Mutating an antibody against single-stranded DNA-binding protein

The starting design is an antibody Fv modelled against single-stranded DNA-binding protein from Pseudomonadota.

Target: MSLNEAKLIGHVGRDPETRYLPSGDAVVNFSVATTDKWRDKTTNEQREATEWHRVTAFGKLAEIIDKHVRKGTQVYVSGKIVTRKWTDQSGVEKYSTEIKADTLQMLGGKPAGAEDGESYSRTKPADQPAPSSLAAMDDDIPF

Starting design: VH: QVQLQESGPGLVKPSETLSLTCTVSGFSDTPYIYHWVRQAPGKGLEWLGVIYSDGDTYYNTPFTSRLTISVDTSKNQFSLKLSSVTAADTAVYYCARYEPPPGPHWGQGTLVTVSS VL: EIVLTQSPDFQSVTPKEKVTITCRASQSIFFLLHWYQQKPDQSPKLLIKHASDRVSGIPSRFSGSGSGTDFTLTINSLEAEDAATYYCQQFDDDIATFGQGTKLEIK

Modelled complex:
Amino acid sequence: MSLNEAKLIGHVGRDPETRYLPSGDAVVNFSVATTDKWRDKTTNEQREATEWHRVTAFGKLAEIIDKHVRKGTQVYVSGKIVTRKWTDQSGVEKYSTEIKADTLQMLGGKPAGAEDGESYSRTKPADQPAPSSLAAMDDDIPF
Amino acid sequence: QVQLQESGPGLVKPSETLSLTCTVSGFSDTPYIYHWVRQAPGKGLEWLGVIYSDGDTYYNTPFTSRLTISVDTSKNQFSLKLSSVTAADTAVYYCARYEPPPGPHWGQGTLVTVSS
Amino acid sequence: EIVLTQSPDFQSVTPKEKVTITCRASQSIFFLLHWYQQKPDQSPKLLIKHASDRVSGIPSRFSGSGSGTDFTLTINSLEAEDAATYYCQQFDDDIATFGQGTKLEIK
């Protein structure tokens, strides 16, 4: 008996792009950033670390993501951890760890109002945090 | 209901171009993804290529120099041309339309014989 | 490129027995694999989409399983009408290759 489950809440790094497979299935790939914050017990300073997660979605979920998810959107993602092997142009085998999404929920922005944080049917660009840790990042992130 | 019908000559001479047309009926408004597949007598299915509604095409590696797939949206048809044929190209040729449910729809297949 | 290798190539089977056919991909294709049945002089017929989703109208004795690189088509309690050739096809690449086929015959 085994369990494979990943759950994330984080921010999307770039506008998702959808393509269609020869079967007619929609596929979307995007990245989600999660940030851990803690206080260093020795220095009493605030510290943080950001992890980037590759997410792949198929079918109707991919179409929903294509229509509604943009760079900076906060999302909840639940899915399965999958590692794919692929071979680059030089013949070198590479591995990519991804989350195959089973569900996704867009999490709130503020209601429209006088503030600059209005919600629209069009998304405005959101600032994307730059990755700052090599230990938190796979070199093969294609975003 | 979606229906596909292959048409074209059943006999083609070596070194000439095999040309087939698939006529699609029973729908009009969805994006299309059309495939050509063949099966030599007594052999397995061999995927030839695909054309997407935006005109993008992808061909199986052995056929990249000889195969052309095109679409004529005004006639609801898509076509296959295979140049410089030999006896090895003798096969039943199928067209297919892939889409989300209800799934792929296949034509009945048409035998093309390459012979002098 | 993605190669699908089916096993066995050929099997002679007795009605009511369980039959298992495998398809192995040269790299991970997630669940992006379909199974087809083809009887003589007929077009291929889709049985299972996405590795395990049986198509409407297909008898419940057919089932599919697997993900990644190893996939299985199972026929529980074979019937005489199931004598056919079975193919897997993958869709994780721009080139949607087929396996070489598995022919089932009735003893």
């Amino acid at each position: 008996m085994s369990l494979n489950e990943a759950k994330l809440i984080g921010h999307v790094g770039r506008d998702p792009e959808t393509r269609y497979l020869p079967s007619g299935d929609a596929v979307v790939n995007f990245s989600v950033a999660t940030t851990d914050k803690w206080r260093d017990k020795t220095t009493n300073e605030q510290r943080e670390a950001t992890e980037w997660h590759r997410v792949t979605a198929f079918g109707k979920l991919a179409e929903i993501i294509d229509k509604h998810v943009r760079k900076g959107t906060q999302v909840y993602v639940s899915g399965k951890i999958v590692t794919r092997k692929w071979t680059d142009q030089s013949g070198v085998e590479k591995y990519s760890t991804e989350i195959k999404a089973d569900t996704l929920q867009m999490l709130g922005g503020k209601p429209a109002g006088a503030e600059d944080g209005e919600s629209y049917s069009r998304t405005k660009p959101a600032d994307q945090p730059a990755p700052s840790s090599l230990a938190a990042m796979d070199d093969d992130i294609p975003f | 209901q979606v229906q596909l019908q292959e048409s074209g000559p059943g006999l083609v001479k070596p070194s000439e171009t095999l040309s087939l047309t698939c006529t699609v009926s029973g729908f009009s408004d969805t994006p299309y993804i059309y495939h050509w597949v063949r099966q030599a007598p007594g052999k397995g299915l061999e995927w030839l290529g695909v054309i997407y509604s935006d005109g993008d095409t992808y061909y199986n590696t052995p056929f990249t120099s000889r195969l052309t797939i095109s679409v004529d949206t005004s006639k609801n048809q898509f076509s296959l041309k295979l140049s410089s044929v030999t006896a090895a190209d003798t096969a039943v040729y199928y067209c297919a339309r892939y889409e989300p449910p209800p799934g792929p729809h296949w034509g009945q297949g048409t035998l093309v014989t390459v012979s002098s | 490129e993605i190669v699908l290798t089916q096993s066995p190539d050929f099997q002679s089977v007795t009605p009511k027995e369980k039959v298992t056919i495998t398809c192995r991909a040269s790299q991970s294709i997630f669940f992006l694999l379909h199974w087809y049945q083809q009887k003589p002089d007929q077009s291929p017929k889709l049985l299972i989409k996405h590795a395990s989703d049986r198509v409407s109208g297909i008898p419940s004795r057919f089932s599919g399983s697997g993900s990644g690189t190893d996939f299985t088509l199972t026929i529980n309690s074979l019937e005489a009408e199931d004598a056919a050739t079975y193919y897997c096809q993958q869709f994780d690449d721009d080139i949607a290759t087929f396996g070489q086929g598995t022919k089932l015959e009735i003893k």

All structures and effects here come from comparing computed predictions, not from measurement. Binder residues carry H: (heavy) or L: (light), target residues have no prefix, and each chain is numbered sequentially.

Both chains surround the target loop at Pro22 and Ser23, using H:Ile33, H:His35, H:Tyr98, L:Phe91 and L:Ala96. On its flanks, H:Tyr52 meets Tyr20 and Leu21, and L:His50 meets Asp25. CDR-L1 covers Phe58 on a nearby strand.

1. Problem: H:Tyr52 hydrogen-bonds to the Tyr20 backbone, L:Phe31 lies against Phe58 and Lys100, and L:Phe91 against Pro22 and Ser23. How would you describe the impact of H:Y52H + L:F31V + L:F91N on binding? Solution: Strongly negative, the prediction says. The variant has no reliable placement on the target. Shrinking three aromatic side chains at once probably removes too much contact surface.

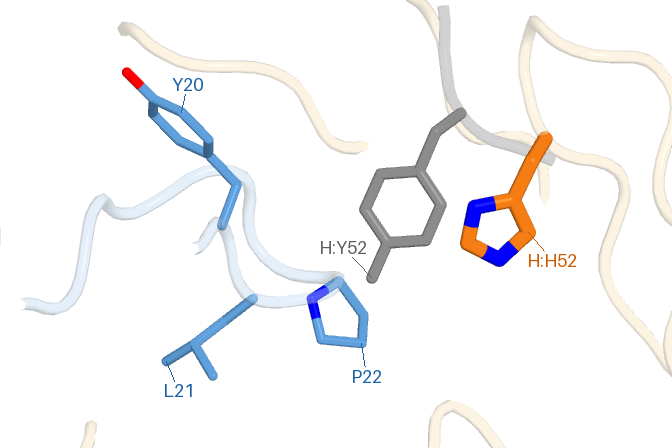
H:Y52H is shown with the old side chain gray, the new one orange, and target Tyr20, Leu21 and Pro22 blue. Only one of the repeated predictions is pictured each time, with dashes for its possible hydrogen bonds; the discussion ignores those that don't recur across predictions.

2. Problem: H:Pro31 has no steady contact, L:Phe30 rests on Phe58, Val82 and Arg84, and L:Asp94 grazes Pro22. Can you tell whether H:P31I + L:F30Y + L:D94T damages the interface? Solution: No, predicted binding benefits, and this variant becomes the reference, the design that further mutations build on and are compared with. The pose shifts: H:Ile31 reaches Tyr20 and Thr123, L:Thr94 meets Ala130, and H:Tyr52 leaves Leu21. L:Tyr30 keeps the old ring's partners, adds Lys100, and hydrogen-bonds to Arg84 and Glu98. Its hydroxyl plausibly suits the charged rim around Phe58, though any of the three mutations may contribute.

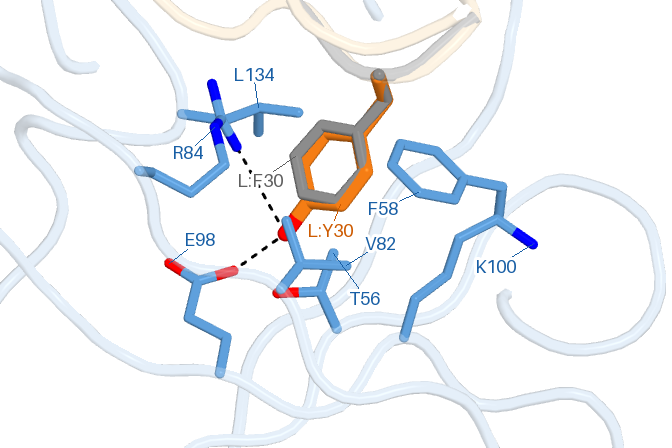
L:F30Y is shown near Phe58, Arg84 and Glu98, with the old binder overlaid on the new pose.

3. Problem: H:Glu99 has no steady partner, L:Phe31 touches Phe58 and Lys100, and L:Phe91 touches Pro22 and Ser23. Say whether H:E99P + L:F31E + L:F91L raises binding. Solution: It doesn't; predicted binding falls sharply. L:Glu31 forms a salt bridge with Lys100 but loses Phe58, L:Leu91 keeps both loop contacts, and H:Pro99 finds no partner. H:Tyr52 gains a hydrogen bond to the Leu21 backbone, while L:His50 loses its packing against Asp25. The salt bridge may be poor compensation for aromatic contact, or proline may distort CDR-H3.

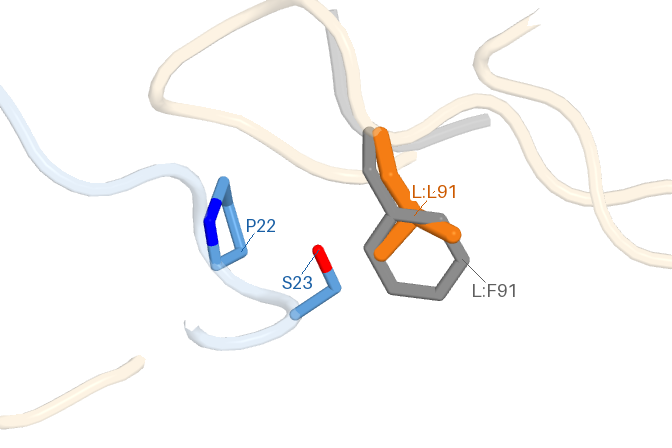
L:F91L is shown beside Pro22 and Ser23.

4. Problem: H:Pro100 only brushes Gly24, while L:Phe31 meets Phe58 and Lys100, and L:Phe91 meets Pro22 and Ser23. What impact does H:P100G + L:F31E + L:F91L have on binding? Solution: A very negative one is predicted, and no dependable pose emerges. The light-chain mutations are shared with variant 3, so suspicion falls on one or both of them.

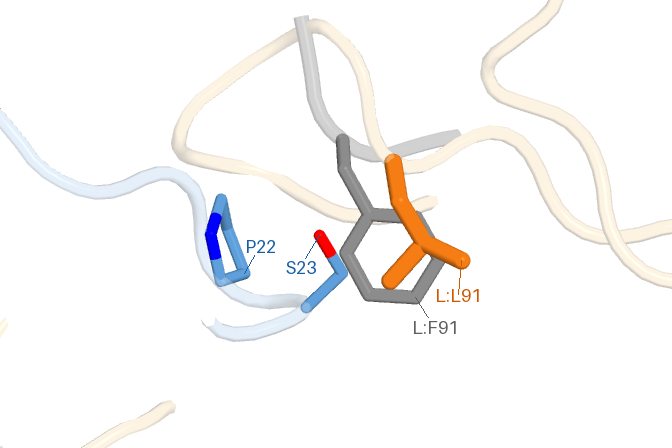
L:F91L appears with Pro22 and Ser23.

5. Problem: L:Phe91 sits against Pro22 and Ser23, and L:Asp92 forms a salt bridge with Arg84. Does L:F91L + L:D92F damage the interface? Solution: No, binding is expected to improve, and this is the new reference. L:Leu91 retains the loop contacts, and L:Phe92 lies against Arg84. L:Gln27 gains Trp86 and Thr87, H:Glu99 gains Gly24, and L:Tyr30 gives up Val82 and Lys100. A ring's broad surface may serve better here than a charge pair. Since leucine can be accommodated at L:91, L:F31E becomes the likelier culprit in variants 3 and 4.

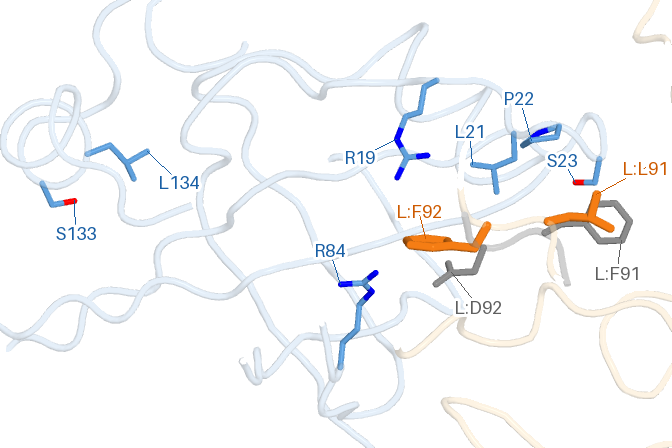
L:F91L + L:D92F is shown among Arg19, Leu21, Pro22, Ser23 and Arg84.

6. Problem: H:His35 touches Pro22 and hydrogen-bonds to its backbone, H:Glu99 contacts Gly24, and L:Leu91 contacts Pro22 and Ser23. Say whether H:H35F + H:E99H + L:L91W raises binding. Solution: It doesn't; modelled binding drops steeply, and the binder's position becomes uncertain. Phenylalanine cannot supply histidine's hydrogen bond, and tryptophan may crowd the loop.

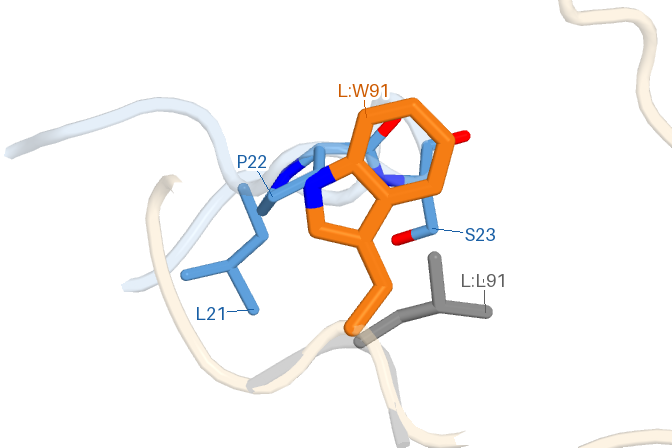
L:L91W is overlaid on the earlier pose near Leu21, Pro22 and Ser23.

7. Problem: H:Ile33 lightly touches Leu21, Pro22 and Gly24, H:His35 bonds to the Pro22 backbone, and L:Gln27 rests on Trp86 and Thr87. How would you describe the effect of H:I33L + H:H35Y + L:Q27Y? Solution: Markedly negative for predicted binding, with no trustworthy pose. As in variant 6, a larger ring replaces H:His35, which hints at limited room beside Pro22, although neither variant isolates that mutation.

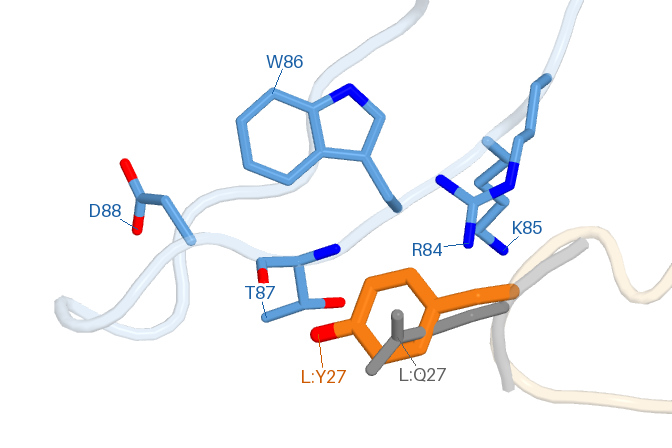
L:Q27Y is overlaid on the earlier pose near Lys85, Trp86 and Thr87.

8. Problem: L:Gln27 contacts Trp86 and Thr87, and L:Leu91 contacts Pro22 and Ser23. Can you tell whether L:Q27I + L:L91N harms the interface? Solution: Yes, computed binding suffers badly, and the new contacts cannot be assigned. Asparagine is about leucine's size but polar, so it may be a poor partner for the nonpolar ring of Pro22. Branched isoleucine could also fit badly at L:27.

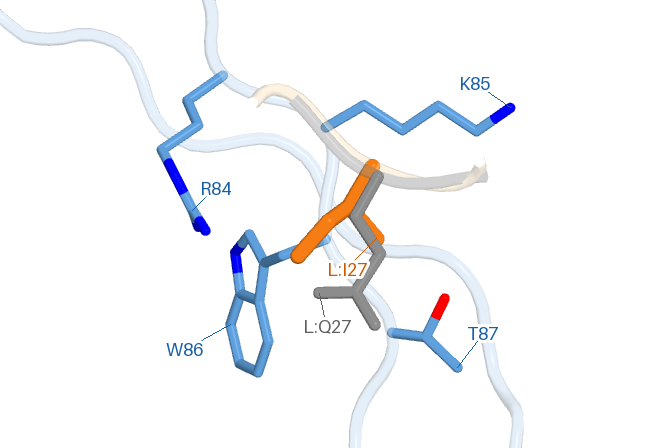
L:Q27I is overlaid on the earlier pose beside Trp86 and Thr87.

9. Problem: H:Tyr52 lies against Tyr20 and bonds to its backbone, while L:Phe31 covers Phe58 and Lys100. Say whether H:Y52L + L:F31R strengthens binding. Solution: It doesn't; the prediction is much weaker and settles on no clear pose. Leucine lacks the hydrogen-bonding hydroxyl, and arginine would bring positive charge near Lys100. Either could account for the loss.

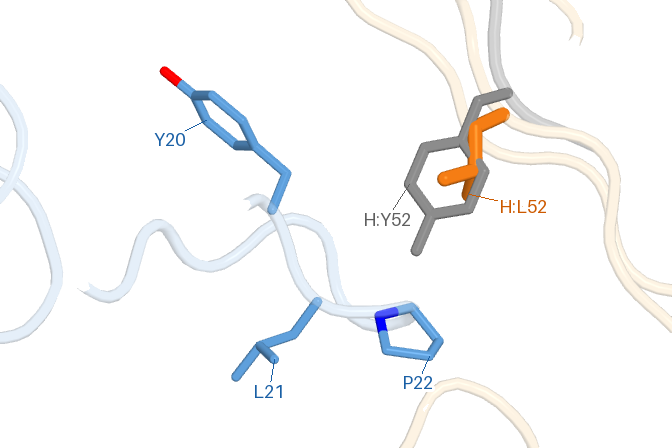
H:Y52L is overlaid on the earlier pose near Tyr20, Leu21 and Pro22.

10. Problem: L:Ser28 lies along Arg84 and Lys85, hydrogen-bonding to both. L:Tyr30 touches Thr56, Phe58 and Arg84 and bonds to Glu98. What is the impact of L:S28T + L:Y30E on binding? Solution: Severely negative, as modelled, leaving the placement in doubt. Glutamate removes the ring from Phe58 and may repel Glu98, while threonine's extra methyl could disturb the close backbone pairing with Lys85.

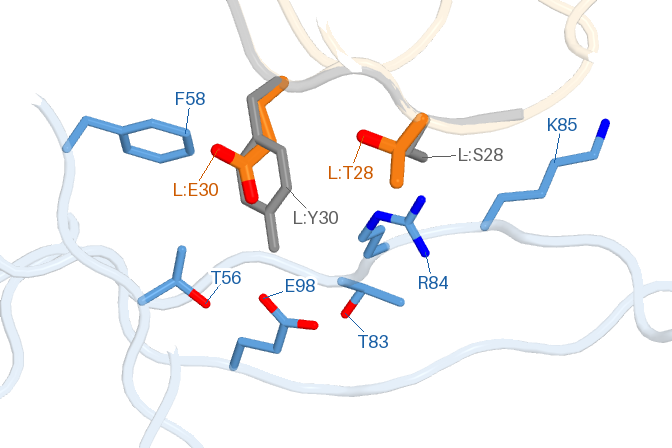
L:S28T + L:Y30E is overlaid on the earlier pose among Phe58, Arg84, Lys85 and Glu98.

11. Problem: L:Phe92 leans on Arg84, L:Thr94 skims Pro22, and L:Ala96 sits against that proline. Does L:F92Q + L:T94I + L:A96S damage the interface? Solution: Yes, binding is expected to suffer greatly. No convincing complex is predicted, perhaps because two nonpolar contact residues in CDR-L3 turn polar together.

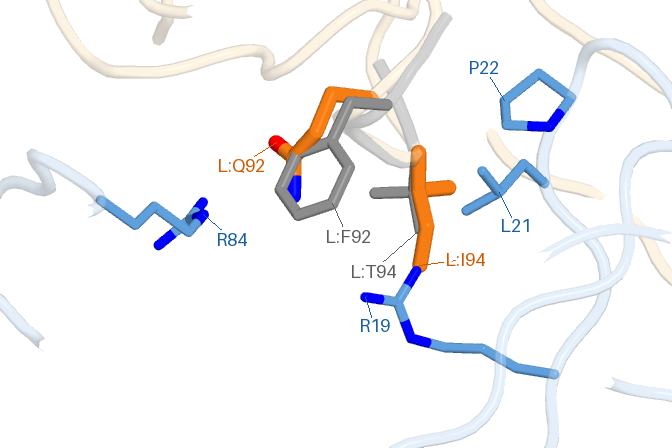
L:F92Q + L:T94I is overlaid on the earlier pose near Arg19, Leu21, Pro22 and Arg84.

12. Problem: H:Ile33 grazes Leu21, Pro22 and Gly24, and L:Leu91 meets Pro22 and Ser23. Say whether H:I33V + L:L91F raises binding. Solution: It doesn't; predicted binding is far lower, and the pose is unreliable. The starting design accommodates L:Phe91, but that ring may no longer fit now that L:Phe92 is its neighbour. This variant alone cannot rule out the valine.

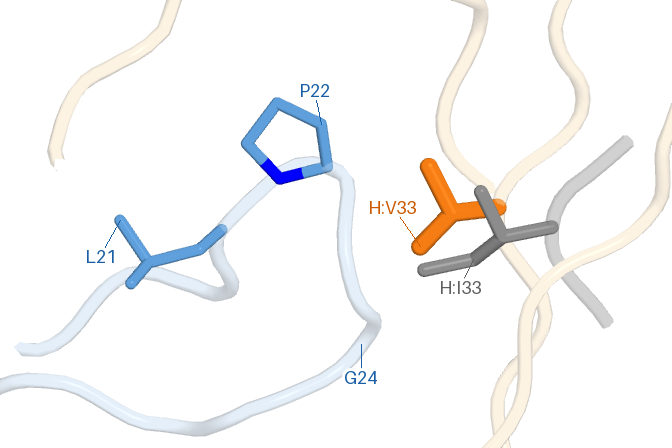
H:I33V is shown with Leu21, Pro22 and Gly24.

13. Problem: L:Gln27 lies against Trp86 and Thr87, and L:Ala96 against Pro22. How would you describe the impact of L:Q27P + L:A96F? Solution: Heavily negative for computed binding, with no well-defined pose. Phenylalanine probably overfills alanine's space beside Pro22, and proline may bend CDR-L1 away from the target strand.

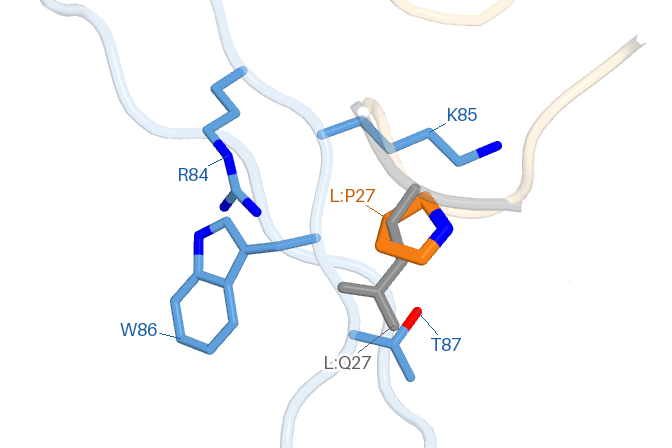
L:Q27P is overlaid on the earlier pose alongside Arg84, Lys85, Trp86 and Thr87.

14. Problem: H:Ile33 makes only glancing contact with Leu21, Pro22 and Gly24, H:Asp56 has no steady partner, and L:Leu32 touches Leu21, Asp25 and Phe58. Can you tell whether H:I33V + H:D56T + L:L32M damages the interface? Solution: No, predicted binding improves, and the variant becomes the reference. In a shifted pose, H:Val33 settles against Pro22, L:Met32 keeps leucine's partners, and H:Thr56 makes no lasting contact. H:Pro100 takes over Gly24 from H:Glu99 and reaches Asp25, while L:Gln27 hydrogen-bonds to the Thr87 backbone. Smaller valine and flexible methionine may let the loop seat better, though their effects cannot be separated. Valine's presence here points to L:L91F as the trouble in variant 12.

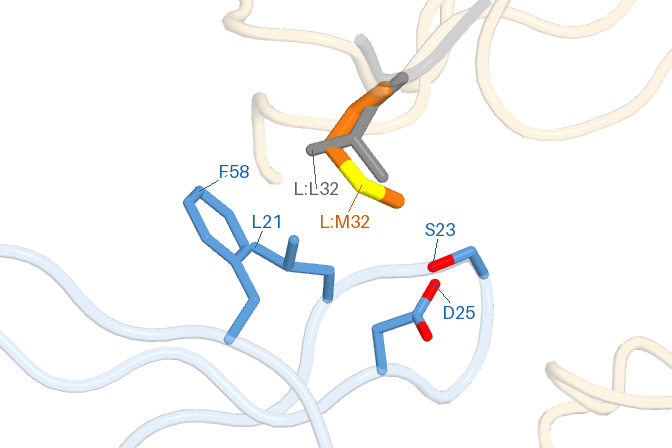
L:L32M is shown among Leu21, Ser23, Asp25 and Phe58.

15. Problem: H:Ser53 has no steady contact, and H:Pro100 rests on Gly24 and Asp25. Say whether H:S53R + H:P100G raises binding. Solution: It doesn't; predicted binding is roughly flat, so the reference stands. H:Arg53 finds no partner, H:Gly100 makes a backbone-to-backbone hydrogen bond with Ser23, and H:Tyr52 loses its packing against Leu21. The new bond may offset the lost packing.

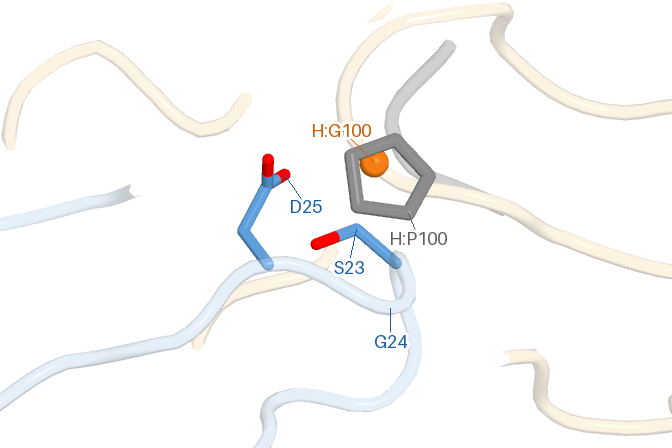
H:P100G is shown beside Ser23, Gly24 and Asp25.

The best design is variant 14, which has a confidently modelled interface and is predicted to bind far better than the start. It carries H:P31I + H:I33V + H:D56T + L:F30Y + L:L32M + L:F91L + L:D92F + L:D94T.

Final design: VH: QVQLQESGPGLVKPSETLSLTCTVSGFSDTIYVYHWVRQAPGKGLEWLGVIYSDGTTYYNTPFTSRLTISVDTSKNQFSLKLSSVTAADTAVYYCARYEPPPGPHWGQGTLVTVSS VL: EIVLTQSPDFQSVTPKEKVTITCRASQSIYFMLHWYQQKPDQSPKLLIKHASDRVSGIPSRFSGSGSGTDFTLTINSLEAEDAATYYCQQLFDTIATFGQGTKLEIK

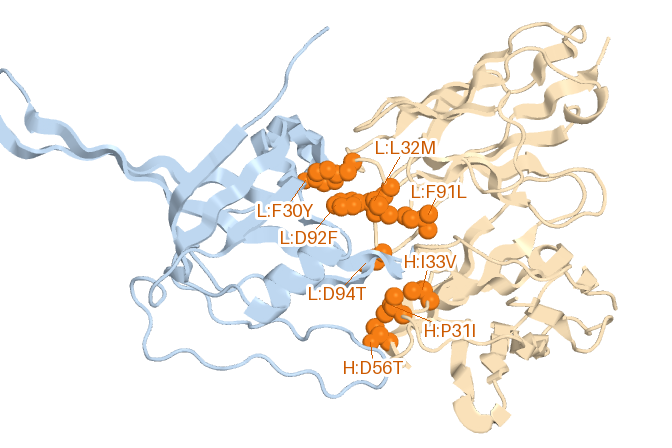
The whole final complex shows the target in pale blue, the binder in pale orange, and side chains that differ from the start as orange spheres.

What does this target want? Every variant combines mutations, so preferences at single positions are inferences. Around Pro22 and Ser23, the predictions favor a snug pocket of modest nonpolar side chains: H:Val33, L:Leu91 and L:Ala96. H:His35 and H:Tyr52 add hydrogen bonds to the target backbone, H:Tyr98 meets Ser23, H:Ile31 covers Tyr20, and L:His50 bonds to Asp25.

Over Phe58, they favor aromatic and other hydrophobic residues: L:Tyr30, L:Phe31, L:Met32 and L:Phe92, which in the final pose lies against Leu21 and Phe58. Neutral polar groups suit the rim, where L:Tyr30 bonds to Thr56 and Glu98, and L:Ser28 and L:Gln27 bond to the backbones of Lys85 and Thr87.

The predictions disfavor variants with larger rings at H:35 or L:96, asparagine at L:91, or an aromatic L:91 alongside L:Phe92. They also disfavor variants that replace H:Tyr52 or trade the rings over Phe58 for charged or polar side chains, even when a salt bridge is gained.